The target is [ribosomal protein bS18]-alanine N-acetyltransferase from Loigolactobacillus: MKIWQPEKTLLIAQAETLAATCYHLAMAGYRDGSPWSVATFTSNLQAAQQHYLFLKQGDTLCGFLSYSQVLDEIEITNIVVAPAWQQQGWAWFLWQEWLASLPSAQLFLEVRASNTPAYQLYQKLGFTVIGRRKAYYQVPVEDAILMKKEWKVQ

The starting design is a 91-residue minibinder: MSRLERIKARIRALADELAKYLPPPEDYDRGITDPEELEQFVYNYIAAELKARAREAGIGPEYDREVEEYALLVLQRLDRKYGYRPHPRPA

A model of the two together, with the target as the first chain:
């Protein structure tokens, strides 16, 4: 298992293929399926500020972390690990490798209020609650917990 | 601090102020319902506002690339504040 972070030019060139893969991973890996369509992933993969890291074993993509970086503010937009690889420390590995690659920044994310495992992971990663957005998620309708972490390179 | 770094700090201050007082997108979105069209419209509105403020502060168009980057920052902060983006994040 290794990290693969394609450059933006490759993401754009392969956006439709990668979007289908991201959609499949999200449908299988998120408890409530993918809230994003293939078209949404396609557009997101092409956005200049958006970056993708993949967990890769051989030719198989096993999960991904995606984020938007604008200056010193970073928003995590997706993190998912395929069911076959869940609860084996790969989400933690992906986070640690990603954080080590970043400049100093403020990191932001949203998480379903009921997603206790993800919330506990983010607390362990040093995220703290900064707010709550009512009815942010659909299918099912659910509040989001907004979290923030300051990341400083030593 | 370099001249560019001083200019960026001034643009950042203008962006911080704009993000603080900019009203929710529904106040100026002209009833746009297509999600991707809405996001582009809101960005263009922010970029135009920030460029106007930059000009009033004596920051010329040679810095528009930097202004546009800070407009993206304002867009992200606005979404974080009001949740207007058409594609909720699933994390």

The site spans a hydrophobic patch at target V70 and L71, an acidic stretch at D72, E73 and E75, and a region around E110 lined by Y30, W36, Y136 and Y137. Binder helix 3 covers the hydrophobic patch and points R77 and R80 at the acids, joined by R12 from helix 1. The binder's C-terminal loop reaches in among the aromatic residues. All structures here are computer models, and every effect on binding is predicted from them rather than measured.

Each design is made from the best one so far, called the parent.

## Design 1: R80→E

With R80→E in helix 3, the design ranks far lower than the parent. Binder R80 forms salt bridges with target E73 and E75, rests against F108 and has a backbone hydrogen bond to R133. With glutamate, the binder cannot be placed reliably, so its new contacts are unknown. Repulsion between the new acid and the target's acids is the likely cause. R80 stays.

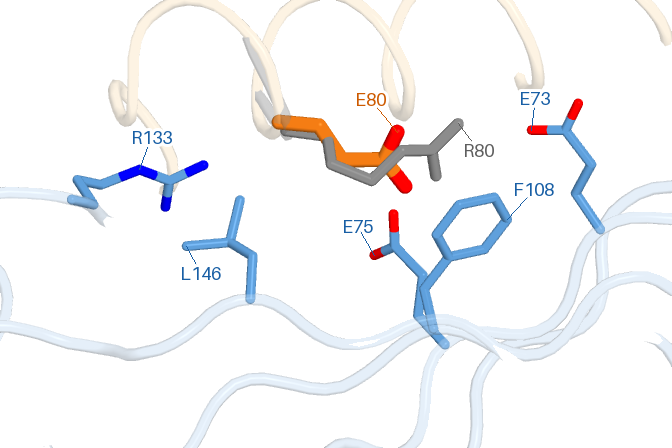
R80→E overlaid on the parent's pose near target E73, E75, F108 and R133, with the old side chain gray, the new one orange and target residues blue. Here and below, any dashes link polar atoms that lie close in one sampled model; the discussion ignores those that don't recur across predictions.

## Design 2: Q76→D, R85→A, R89→K

Q76→D in helix 3, with R85→A and R89→K in the terminal loop, comes out level in the prediction. Binder D76 loses the hydrogen bond to target S68, and A85 gives up only a marginal contact with target E75. Binder K89 still lies against target E75 and T77 and keeps the backbone bond to Y137, though not the arginine's salt bridges. An unfavorable approach between binder D79 and target E75 also disappears, perhaps offsetting the losses. The parent is kept.

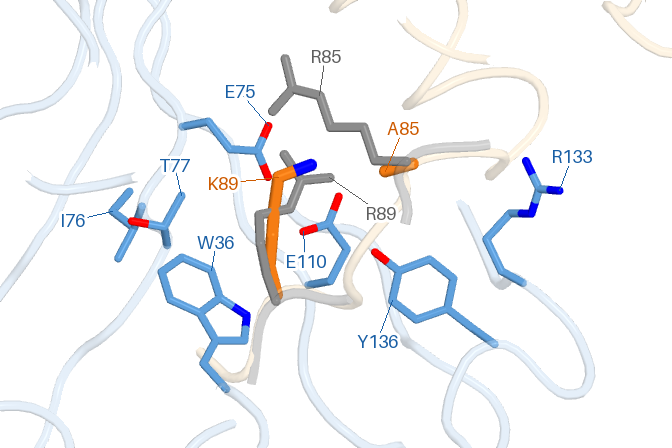
R89→K and R85→A, with target E75, T77, E110 and Y136.

## Design 3: L73→Y, H87→L, R89→G

Combining L73→Y, H87→L and R89→G gives what is expected to be a much weaker binder. In helix 3, Y73 keeps target L71 and E73 but loses V70. In the loop, L87 trades a hydrogen bond to target T40 for a backbone bond to Y136. Binder G89 only grazes the surface where arginine paired with target E75 and E110. Emptying that space and loosening the loop is plausibly costly, but no swap is isolated. None is kept.

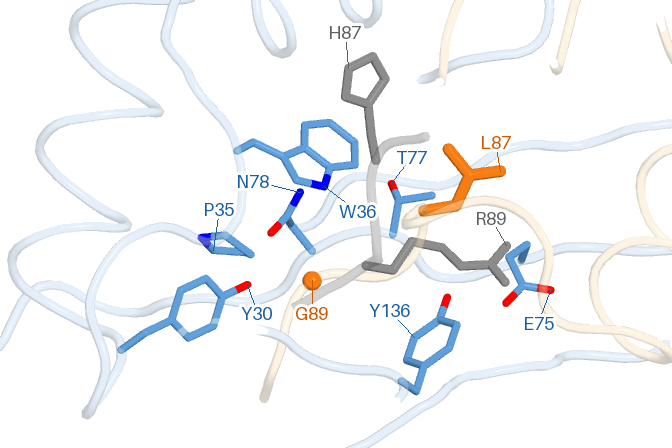
R89→G and H87→L, with target W36, E75, T77 and Y136.

## Design 4: R77→V

R77→V in helix 3 falls far behind in the prediction. The binder's arginine forms a salt bridge with target E73, which the short, uncharged valine scarcely reaches. The lost charge pair probably explains the drop, and valine's poor fit to helices may add to it. R77 stays.

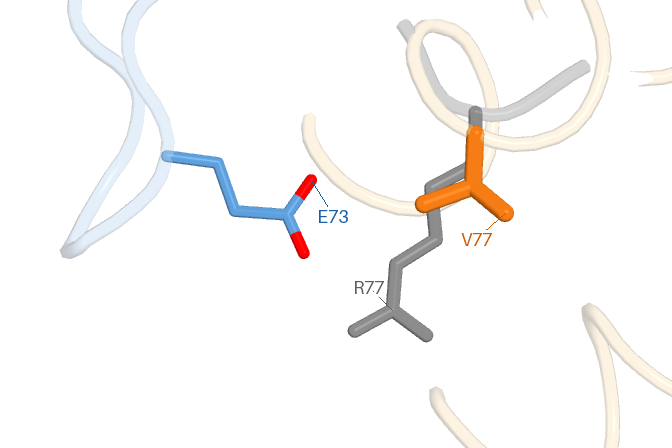
R77→V beside target E73.

## Design 5: D79→E

D79→E in helix 3 ranks higher and becomes the parent. Binder D79 sits close to the like-charged target E75, whereas E79 has no lasting target contact. The longer side chain may let the charge turn away. Binder R85 also gains a salt bridge with target E110, while binder R12 loses its bridge to target E73 and binder R89 its backbone bond to target Y136.

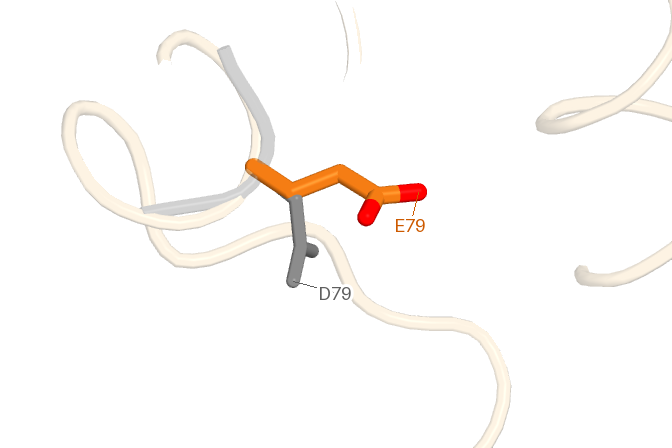
D79→E, with no target residue near enough to draw.

## Design 6: R85→F

The loop swap R85→F is expected to give a weaker binder. In this parent, R85 pairs with target E75 and E110 and leans on Y136, while phenylalanine holds no stable contact. Binder R89 picks up bonds to target E110 and Y136, apparently too little to compensate. Alanine may have been tolerated in design 2 because R85 was hardly engaged in that parent. R85 stays.

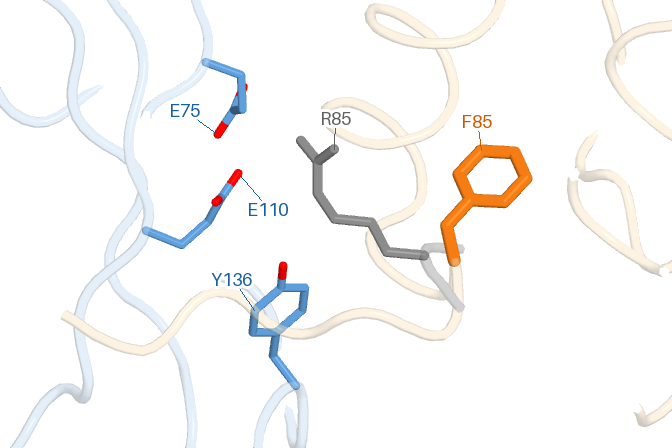
R85→F near target E75, E110 and Y136.

## Design 7: E69→S, Y70→F, Q76→D

Together, the helix 3 swaps E69→S, Y70→F and Q76→D come out behind in the prediction. Binder S69 and F70 both remain against target L71. Binder D76 loses the hydrogen bond to target S68 and only brushes V70 and E75. An acid near target E75 may be unwelcome, but the same swap was part of a level result in design 2, so the cause is unresolved. The parent stands.

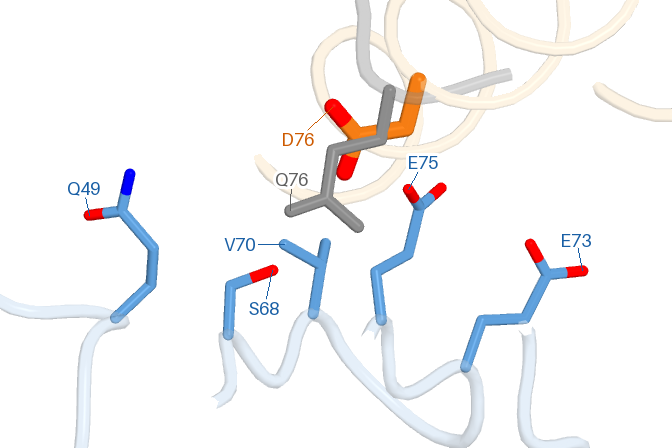
Q76→D with target S68, V70 and E75.

## Design 8: P88→H

P88→H in the loop leaves the ranking about where it was. Like proline, binder H88 makes a backbone hydrogen bond to target W36 and sits against Y136 and Y137. It adds a hydrogen bond to the backbone of target Y136, with no evident benefit. P88 is kept.

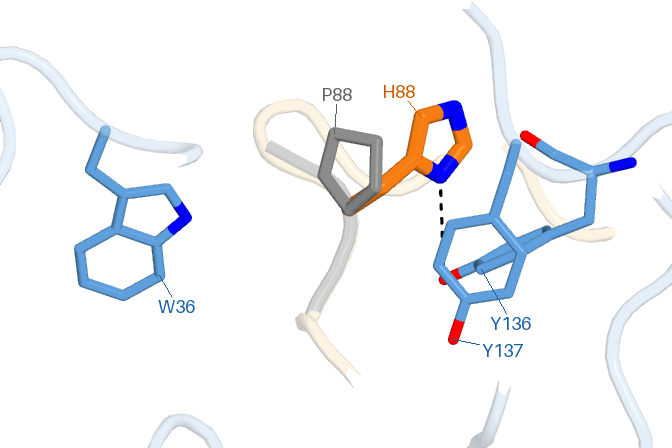
P88→H among target W36, Y136 and Y137.

## Design 9: L72→M

L72→M in helix 3 roughly ties with the parent. Either side chain covers target V70, suggesting that these similarly sized hydrophobic residues serve the patch equally well. The swap is not carried forward.

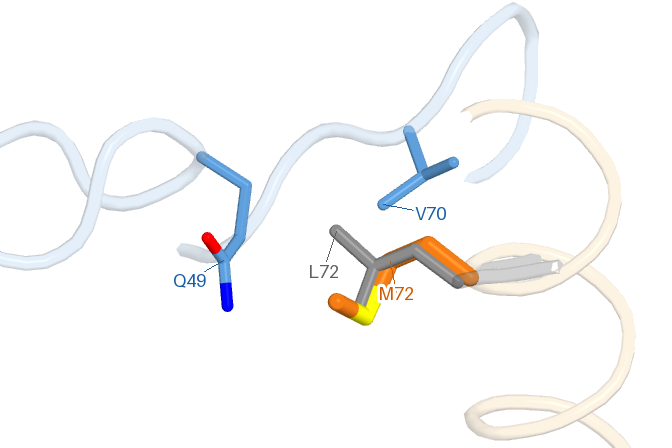
L72→M beside target Q49 and V70.

## Design 10: L73→I, Y82→L, R89→M

The design carrying L73→I, Y82→L and R89→M ranks far lower. It yields no trustworthy placement, so only the old contacts can be read. Binder L73 covers target V70, L71 and E73, binder Y82 just reaches target R133, and binder R89 pairs with target E75. As in design 3, both the leucine at 73 and the positive charge at 89 are gone, and either loss could be responsible. The parent is unchanged.

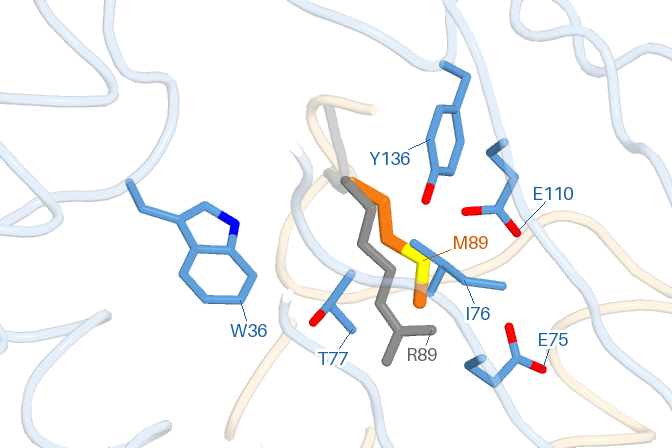
R89→M with target E75, T77, E110 and Y136.

## Design 11: P88→R

P88→R is expected to bind about as well as the parent. Binder R88 preserves the backbone bond to target W36 and the contact with Y136 and Y137, while binder Q76 slips off target E75. With proline, histidine and arginine ranking alike, the backbone seems to matter more here than the particular side chain. P88 stays.

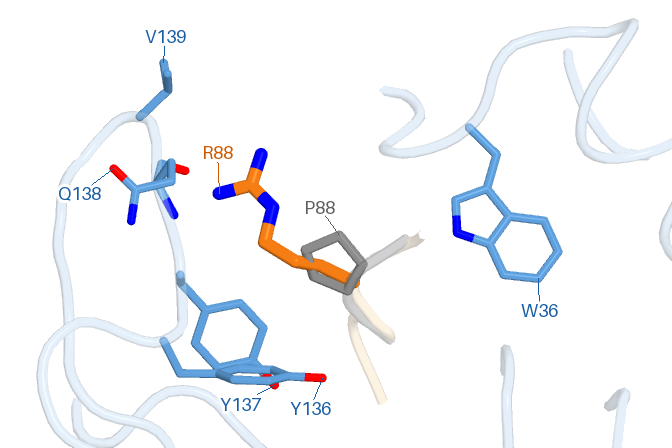
P88→R near target W36, Y136, Y137 and Q138.

## Design 12: K81→R

K81→R in helix 3 makes no clear difference to the prediction. Both residues hydrogen-bond to target R133 through the backbone, which probably explains why the swap matters little. Binder R89 regains its backbone bond to target Y136, but the parent is kept.

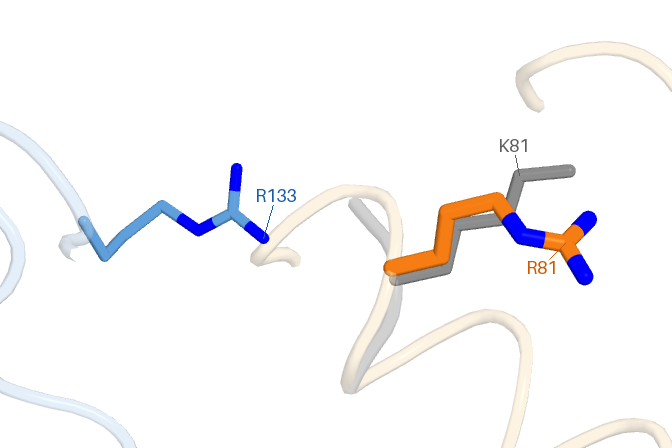
K81→R beside target R133.

## Design 13: P90→E

P90→E, near the tip of the terminal loop, comes out ahead in the prediction. The binder's proline rests on target Y30, P35 and N78. Glutamate forms a salt bridge with target R112, lies against Y30 and Y137, and makes backbone hydrogen bonds to Y30 and the main chain of T77 and I79. Next door, binder A91 now touches target L109 and bonds to the backbone of E110, and binder R89 bonds to target Y136.

Proline restricts the backbone and lacks an amide hydrogen, so replacing it may let the tail pair with the target's strands while the acid finds a positive partner. This design is the new parent.

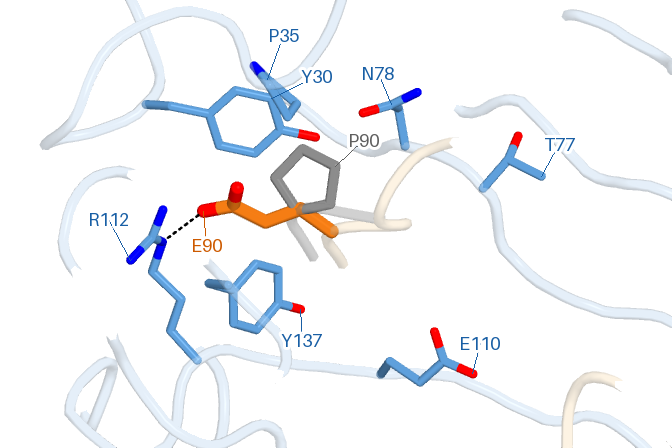
P90→E with target Y30, T77, R112 and Y137.

## Design 14: Y28→F, G31→S, Q76→R

With Y28→F, G31→S and Q76→R, the design is expected to be a stronger binder. Binder positions 28 and 31 lie in a loop with no persistent target contact before or after. In helix 3, R76 gives up glutamine's contacts with target S68 and V70 and forms a salt bridge with E75. That charge suits the acidic stretch, though the loop swaps could contribute through the binder's fold. All three pass into the new parent.

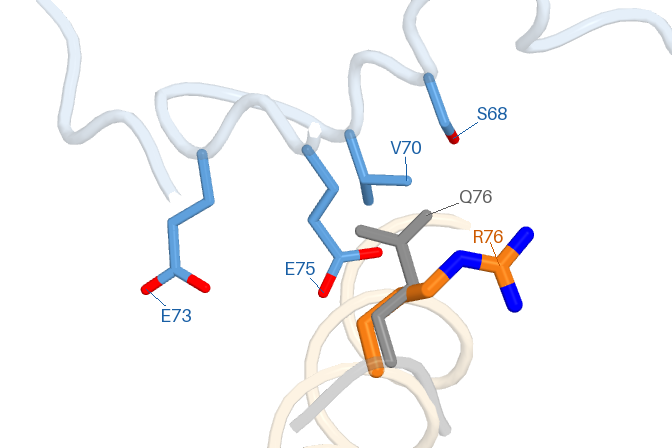
Q76→R with target S68, V70, E73 and E75.

## Design 15: L72→M

On this parent, L72→M ranks about the same. Leucine and methionine both touch target Q49 and V70, so the swap adds no new partner, in agreement with design 9. L72 is kept.

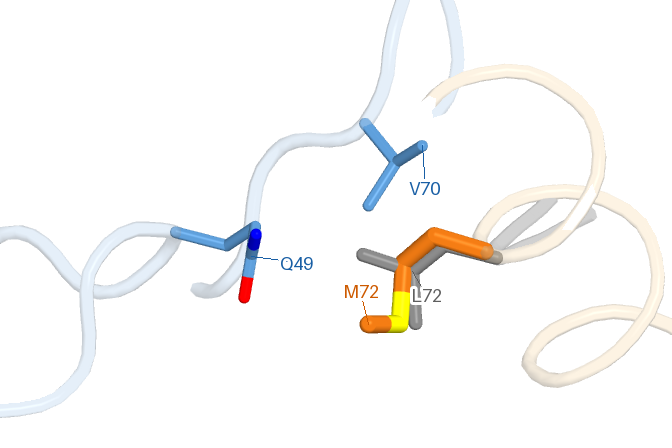
L72→M next to target Q49 and V70.

## Design 16: R76→Y

R76→Y comes out even with the parent in the prediction. Binder Y76 drops the salt bridge with target E75, instead hydrogen-bonding to Q49 and lying against Q49 and V70. The new contacts may balance the lost bridge, or the bridge may have contributed little in design 14. R76 stays.

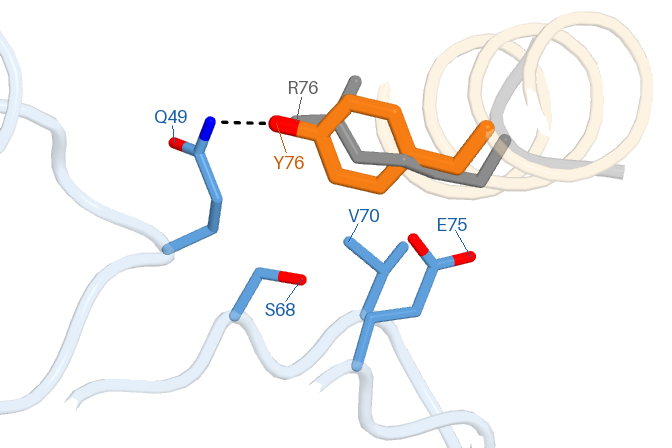
R76→Y with target Q49, S68, V70 and E75.

## Final design

The best overall is design 14, which carries Y28→F, G31→S, Q76→R, D79→E and P90→E. It ranks far higher than the start, and its interface is predicted with confidence.

Its sequence: MSRLERIKARIRALADELAKYLPPPEDFDRSITDPEELEQFVYNYIAAELKARAREAGIGPEYDREVEEYALLVLRRLERKYGYRPHPREA

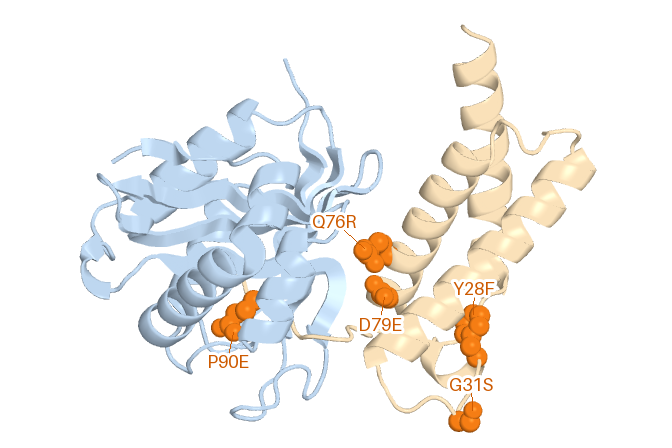
The whole final complex, with the target pale blue, the binder pale orange and side chains that differ from the start as orange spheres.

## What the target wants

The predictions favor positive side chains facing target E73, E75 and E110. Single swaps support arginine at binder positions 77 and 80 most strongly, and at 85 once it engages those acids. Binder position 89 appears to want a long, positive residue, arginine or lysine, although that evidence comes from combined swaps. At binder position 79, glutamate is favored over an aspartate that crowds target E75.

In the tail, the predictions prefer glutamate to proline at binder position 90, where it reaches target R112 and the backbone pairs with the target's strands. Over target V70 and L71, hydrophobic cover is the supported choice, with leucine or methionine at binder position 72 and, less certainly, leucine at 73. Binder position 76 accepts arginine or tyrosine, and 81 and 88 tolerate the swaps tried.

The changes to avoid are an acid at binder position 80, hydrophobic replacements for the engaged arginines at 77 and 85, and giving up L73 together with the positive charge at 89.